Researcher: An exposed leucine, flanked by lysines, marks this site on the strands of a YtkA-like domain-containing protein from Gloeobacterales.

The target is: MKPTQIATALLLSAMLVFPGFAYGKPKHGGQVVAVQGHQFELVVEPEAKGTHLDLFISDPSDKPVTTATVKMQVIGPDGQRTVLPLKYGGGHYTVVLPGAAKGEYKVVTLATVSGKKLNSRFNFNL

The starting minibinder is: SLEERIARIQARLEAAYQAQMAYERAVQEPGQTEETRERNQRLYEAYLDIIDTLMDILAALQAQ

Predicted starting complex, target first:
């Protein structure tokens, strides 16, 4: 990696001074947010035939939440909103977002955990 | 039309999303009375219920 890329990463880290800094590092290389003691980590894996959205949820004791009902709103670069259910498997909740339109995506998740609703938000670019 | 219904639900989802964010911030506002904080918490939770319902409606419309 060239020094310029390292400096850019440091600048981006400094720009991310927000409430999420109170929580631990991402365990899976994604974006981490916290909601009422739960940690939500979104891993975005773009591939040729679709983008995998993998959501990891842990409870306040840092244990995986495996029994949630999870769905998300995905708002694409054109503003089109799609609702997708996520299925649990392999230690996380997952769905494949078809297509490869470039631009900014916003994700709003809704997880129902033992009757309690938790809402988390993420942004990513493709 | 189906397209008009989808657009209306998407607009309601955006409005509910913005309201839920505002009440999430309001619950955390320092210096408010316990009565005010409890009211803000109920509104935060009510908007999550609204969002849940609107997401189901949108999913059903998009499946047609």
């Amino acid at each position: 990696m060239k020094p310029t890329q390292i400096a850019t990463a440091l600048l981006l880290s400094a720009m991310l001074v927000f409430p999420g800094f109170a929580y631990g590092k991402p365990k899976h290389g994604g974006q981490v947010v916290a909601v009422q003691g739960h940690q939500f980590e979104l891993v975005v894996e773009p591939e040729a035939k679709g983008t995998h959205l993998d959501l990891f949820i842990s409870d306040p004791s840092d244990k995986p939440v495996t029994t949630a009902t999870v769905k998300m709103q995905v708002i694409g670069p054109d503003g089109q909103r799609t609702v997708l259910p996520l299925k649990y498997g392999g230690g996380h909740y997952t769905v494949v977002l078809p297509g490869a339109a470039k631009g900014e995506y916003k994700v709003v998740t809704l997880a129902t955990v033992s009757g309690k609703k938790l809402n988390s938000r993420f942004n990513f670019n493709l | 039309s189906l397209e008009e219904r989808i657009a209306r639900i998407q607009a309601r989802l955006e409005a509910a999303y913005q309201a839920q964010m505002a009440y999430e911030r309001a619950v955390q506002e320092p210096g408010q009375t316990e009565e005010t904080r409890e009211r803000n918490q109920r509104l935060y939770e009510a908007y999550l219920d609204i969002i849940d319902t609107l997401m189901d409606i949108l999913a059903a419309l998009q499946a047609q």

Modeller: Every structure and effect here is a computer prediction, with no binding measured. That leucine is the target's Leu110. Residues we number above 64 are the target's, as is Gln36; the rest are the binder's.

Researcher: Take histidine in place of Leu13, which touches Arg81, and lysine in place of Asp52, which pairs with Lys71 and Lys117. Does predicted binding improve, suffer or hold?

Modeller: It suffers badly, and no reliable complex emerges. Lysine probably repels the target's lysines, though histidine may contribute.

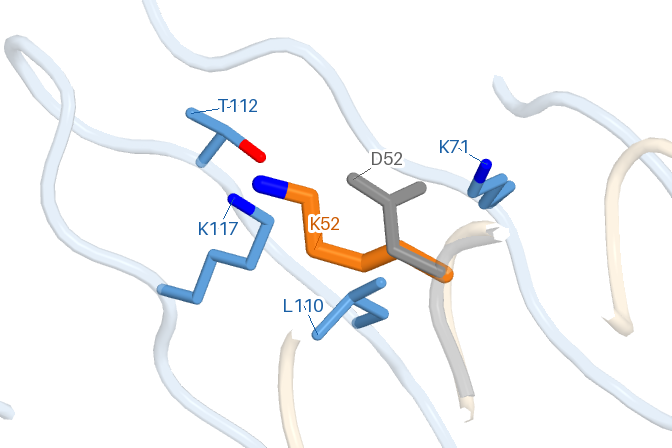
Lysine in place of Asp52, overlaid on the earlier pose near Lys71 and Lys117, with old side chain gray, new orange and target blue. Throughout, dashed lines are the polar contacts of just the one model drawn; the text counts only contacts that most of the models share.

Researcher: With glutamine in place of Glu45, which has no steady contact, is the mutant stronger or weaker?

Modeller: Predicted stronger, so it becomes the current lead. Gln45 rests against Lys117 and hydrogen-bonds to its backbone, plausibly because an amide can donate a bond where a carboxylate cannot.

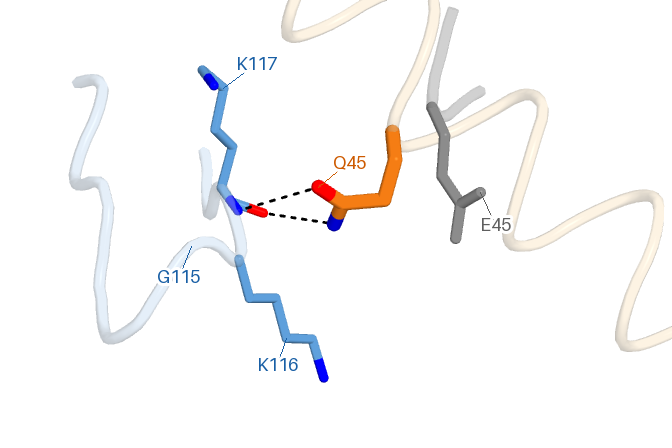
Glutamine in place of Glu45, near Lys116 and Lys117.

Researcher: Leu48 lies against Leu110, Lys117, Leu118 and Asn119. Is binding better with tyrosine there and serine in place of the lysine-pairing Asp52?

Modeller: No, it's predicted worse. Tyr48 keeps those contacts and bonds to Ala111's backbone. Ser52 hydrogen-bonds to Lys71 but forms no salt bridges, a likely cost, though neither change is isolated.

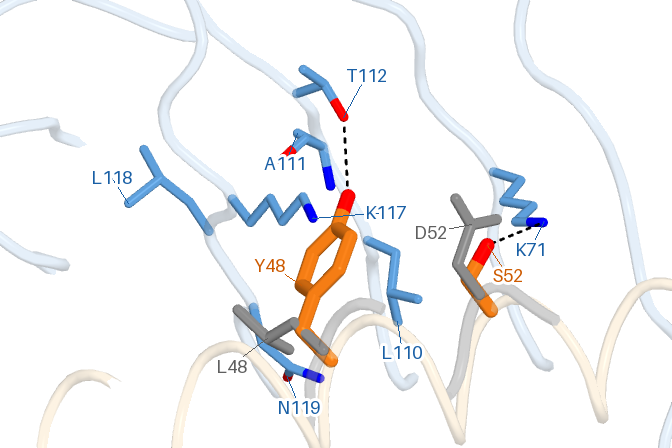
Tyrosine in place of Leu48 and serine in place of Asp52, near Lys71, Leu110 and Lys117.

Researcher: Met55, on the second helix, spans Lys71, Met72, Gln73, Val83 and Leu110. Would arginine there bind any differently?

Modeller: Yes, far more weakly in the prediction, with no dependable placement. A positive charge probably suits this partly greasy patch beside Lys71 poorly.

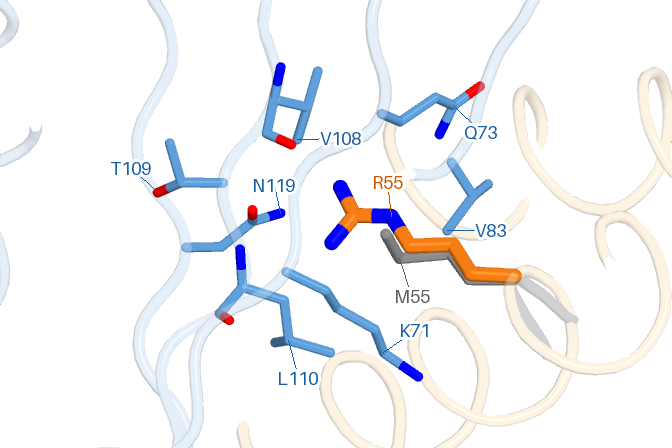
Arginine in place of Met55, overlaid on the earlier pose near Lys71, Val83 and Leu110.

Researcher: Estimate the effect of valine in place of that same Met55.

Modeller: It likely impairs binding. Valine touches only Lys71 and Val83, and Asp52 loses its backbone hydrogen bond with Lys71. The patch seems to need reach as well as nonpolar character.

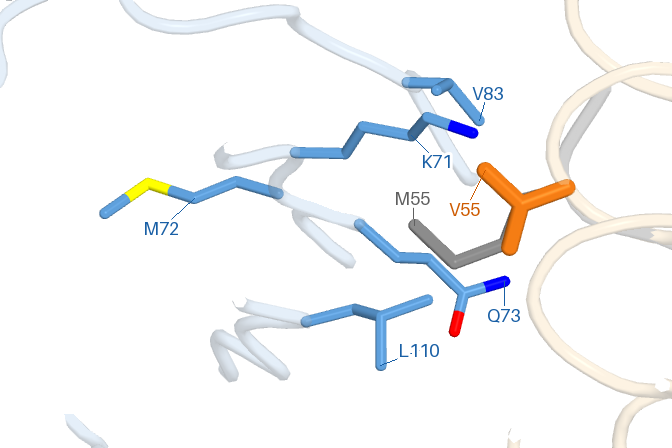
Valine in place of Met55, near Lys71, Val83 and Leu110.

Researcher: Consider histidine in place of Glu24, presently without a steady partner, and serine in place of Leu48, beside Leu110. Stronger or weaker?

Modeller: Much weaker, as modelled. His24 finds no partner. Ser48 touches Lys117 and bonds to Asn119 but leaves Leu110, while Gln45 loses its backbone bond. That lost packing may matter, but either change could be responsible.

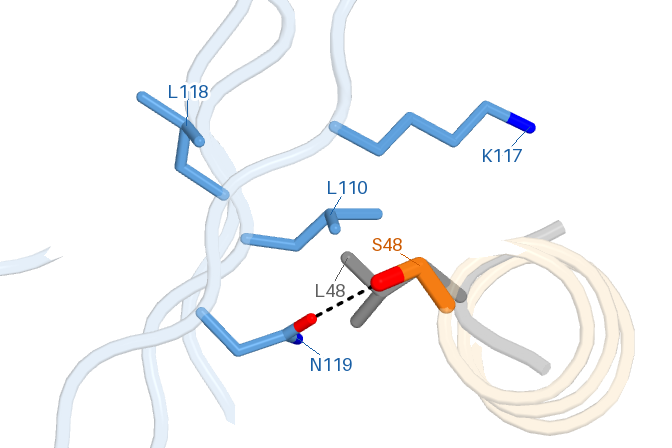
Serine in place of Leu48, near Leu110, Lys117 and Asn119.

Researcher: Tyr17, on the first helix, bonds to Gln73 and leans on Val108. Is binding better with arginine there?

Modeller: No, it's predicted far worse, without a credible docked structure. Arginine would presumably put positive charge between Arg81 and Arg121, over a nonpolar valine.

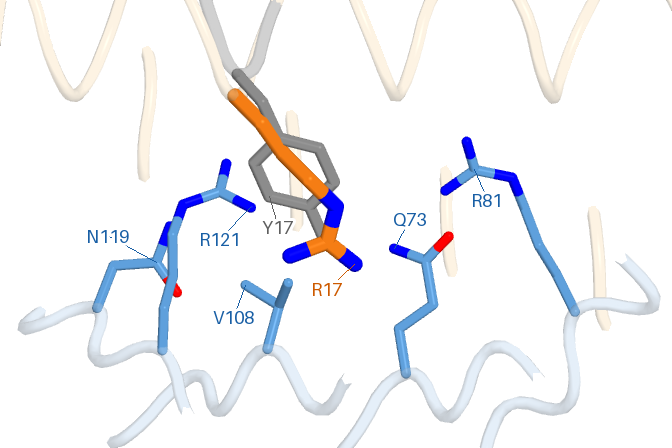
Arginine in place of Tyr17, overlaid on the earlier pose near Arg81, Val108 and Arg121.

Researcher: Would serine in place of Gln10, which grazes Arg81, and glutamate in place of Gln28, which lacks a steady contact, make a difference?

Modeller: Yes, binding is predicted stronger, and both changes enter the current lead. Glu14 now nestles against Arg81, but Ser10 only grazes it and Glu28 has no steady partner. Their own contacts don't explain the gain.

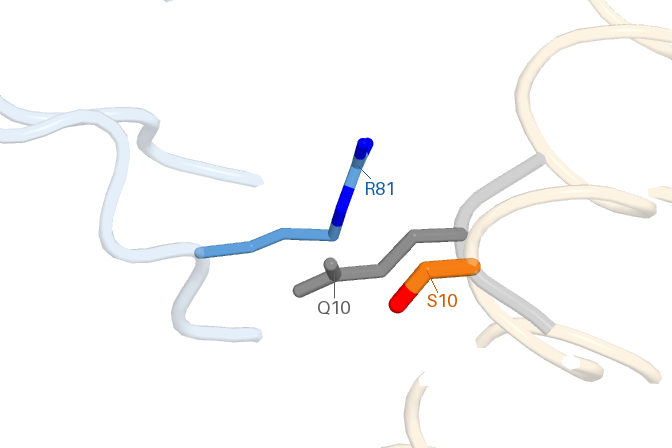
Serine in place of Gln10, near Arg81.

Researcher: Estimate leucine in place of Asp52, which touches Leu110 while bridging Lys71 and Lys117.

Modeller: It likely impairs binding severely. Leucine still touches those residues, but the salt bridges and backbone bond vanish, and Met55 slips off Leu110. Packing apparently cannot replace negative charge here.

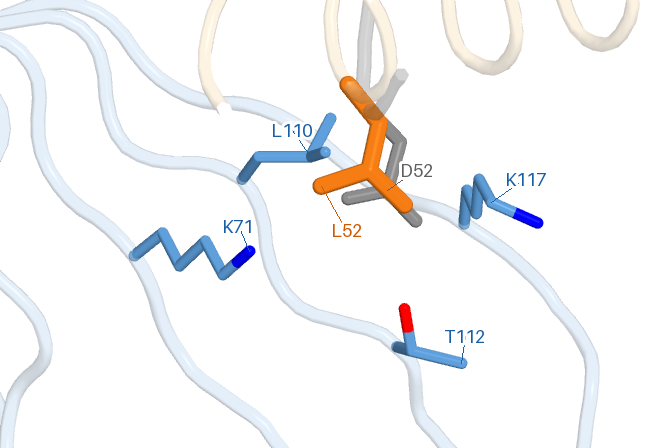
Leucine in place of Asp52, near Lys71, Leu110 and Lys117.

Researcher: In the current lead, Glu24 forms a salt bridge with Arg121. Is alanine there stronger or weaker?

Modeller: Neither; it's predicted about level, so Glu24 stays. Alanine makes no steady contact, suggesting that this intermittent bridge contributes little.

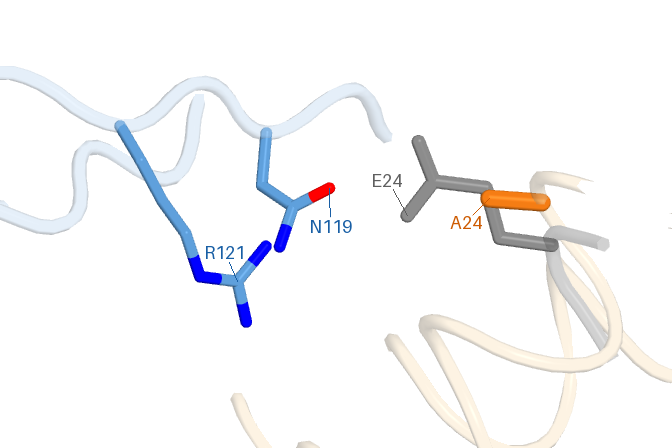
Alanine in place of Glu24, near Asn119 and Arg121.

Researcher: Is binding better with threonine in place of Leu48, against Leu110, Lys117 and Asn119, plus valine in place of Asp56, which pairs with Lys71?

Modeller: No, it's predicted much worse, with no trustworthy complex. Valine removes a charge partner, and both newcomers are beta-branched, which helices tend to dislike. Their effects can't be separated.

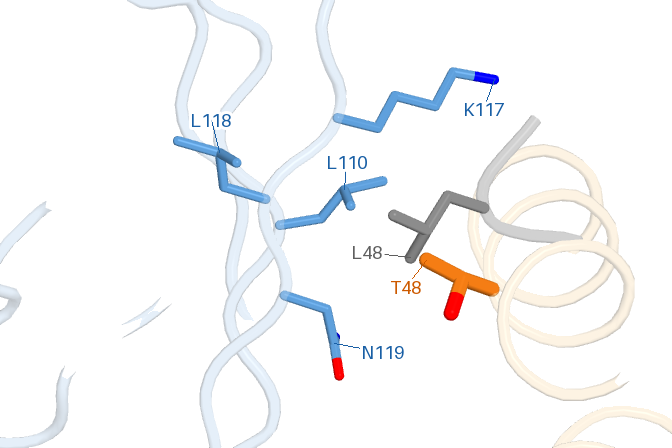
Threonine in place of Leu48, near Leu110, Lys117 and Asn119.

Researcher: Gln41 bonds to the target's Gln36, and Asp49 pairs with Lys117. Would serine in place of Gln41 and tryptophan in place of Asp49 alter binding?

Modeller: Yes, it's expected to weaken. Ser41 has no steady contact, and Trp49 touches Lys117 without a salt bridge. Either lost polar link could account for it.

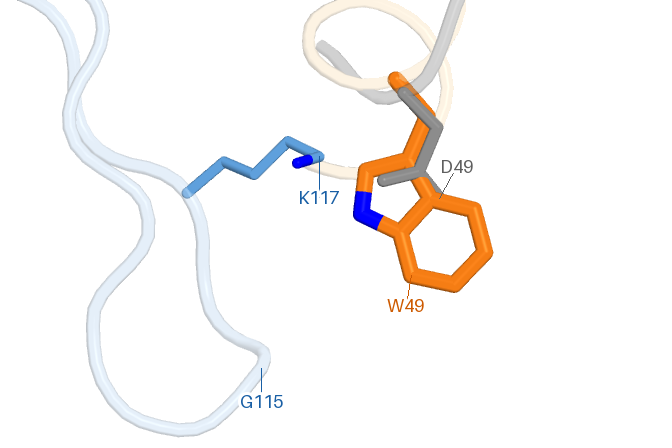
Tryptophan in place of Asp49, near Gly115 and Lys117.

Researcher: Estimate glutamate in place of Ala59, which sits against Val83.

Modeller: It likely maintains binding, and isn't kept. Glutamate still touches Val83, perhaps with its charge in solvent. Ser10 gains a bond to Arg81, while Leu48 loses Leu110.

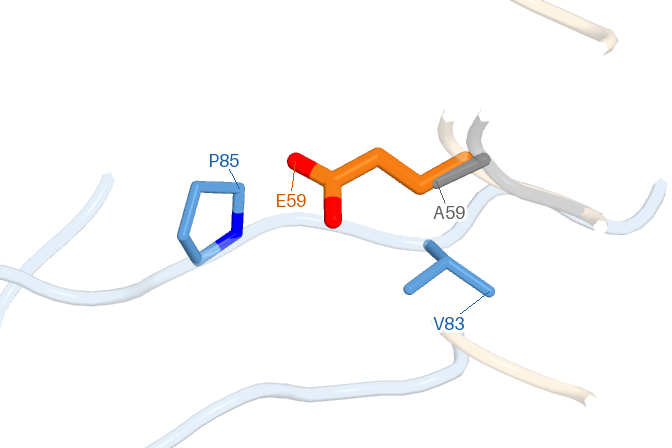
Glutamate in place of Ala59, near Val83 and Pro85.

Researcher: Take aspartate in place of Glu24, Arg121's partner, and asparagine in place of Ala59, Val83's neighbour. Stronger or weaker?

Modeller: Predicted about equal, so the current lead stands. Asp24 keeps the bridge and bonds to Asn119, and Asn59 still touches Val83. Both positions seem tolerant.

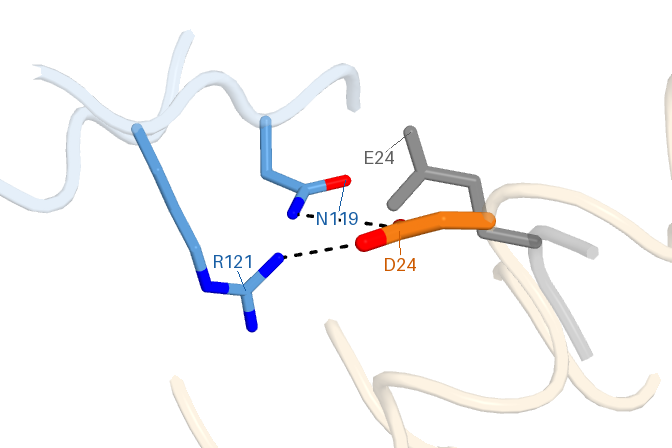
Aspartate in place of Glu24, near Asn119 and Arg121.

Researcher: Val27 just brushes the target's loop residue Gln36. Is binding better with arginine there?

Modeller: No, it's predicted unchanged, and valine stays. Arginine settles against Gln36 while Tyr44 loses that contact, possibly an even trade.

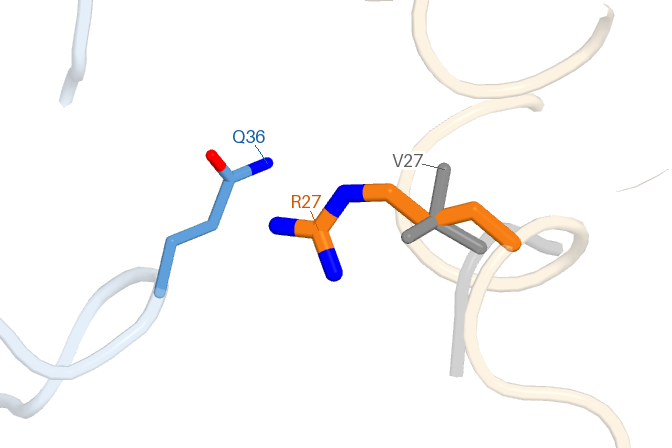
Arginine in place of Val27, near the target's Gln36.

Researcher: Would threonine in place of Tyr17, against Gln73 and Val108, and asparagine in place of Leu48, against Leu110, Lys117 and Asn119, bind any differently?

Modeller: Yes, more strongly by prediction, so both are kept. Thr17 retains tyrosine's partners and adds a backbone hydrogen bond with Arg121. Asn48 still touches Leu110 while bonding to Asn119 and Lys117's backbone. Adding bonds while preserving packing may explain it, though neither change earns credit alone.

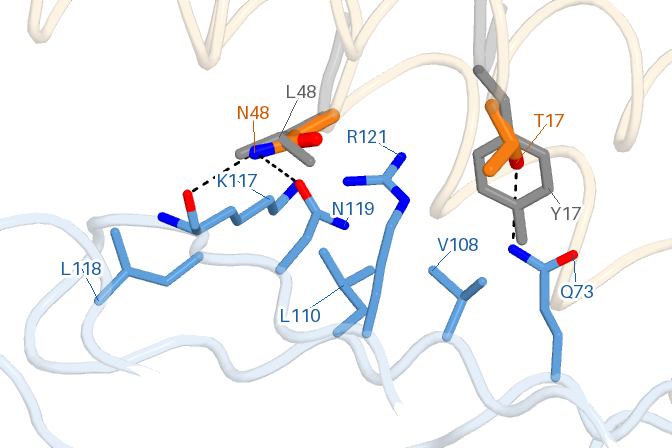
Asparagine in place of Leu48 and threonine in place of Tyr17, near Gln73, Leu110, Asn119 and Arg121.

Researcher: Which design is best overall?

Modeller: That one, carrying Ser10, Thr17, Glu28, Gln45 and Asn48. It is predicted to bind far better than the start, with a confidently modelled interface.

Its sequence is: SLEERIARISARLEAATQAQMAYERAVEEPGQTEETRERNQRLYQAYNDIIDTLMDILAALQAQ

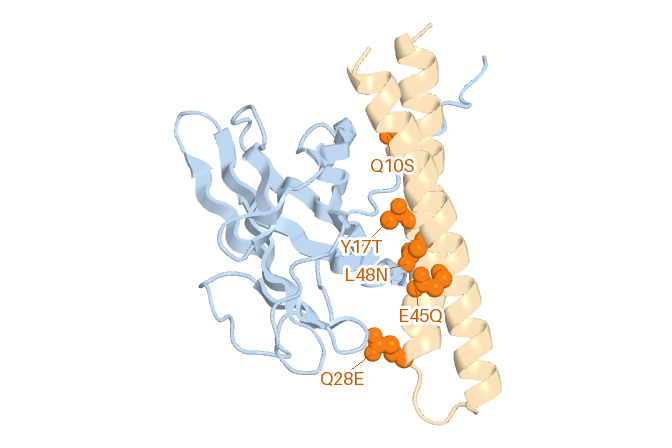
The final complex, with target pale blue, binder pale orange and side chains differing from the start as orange spheres.

Researcher: What does this target want from a binder?

Modeller: The predictions favor aspartate at 52 between Lys71 and Lys117, and long, nonpolar methionine at 55, reaching from Val83 to Leu110. Acids at 49 and 56 appear helpful, though they were only changed alongside other positions. Glutamine suits 45, bonding to Lys117's backbone. Threonine at 17 and asparagine at 48 do well together, combining packing with hydrogen bonds, while 24, 27 and 59 look forgiving. The predictions argue against positive charge at 17, 52 or 55, a short side chain at 55, and trading Asp52's salt bridges for packing alone.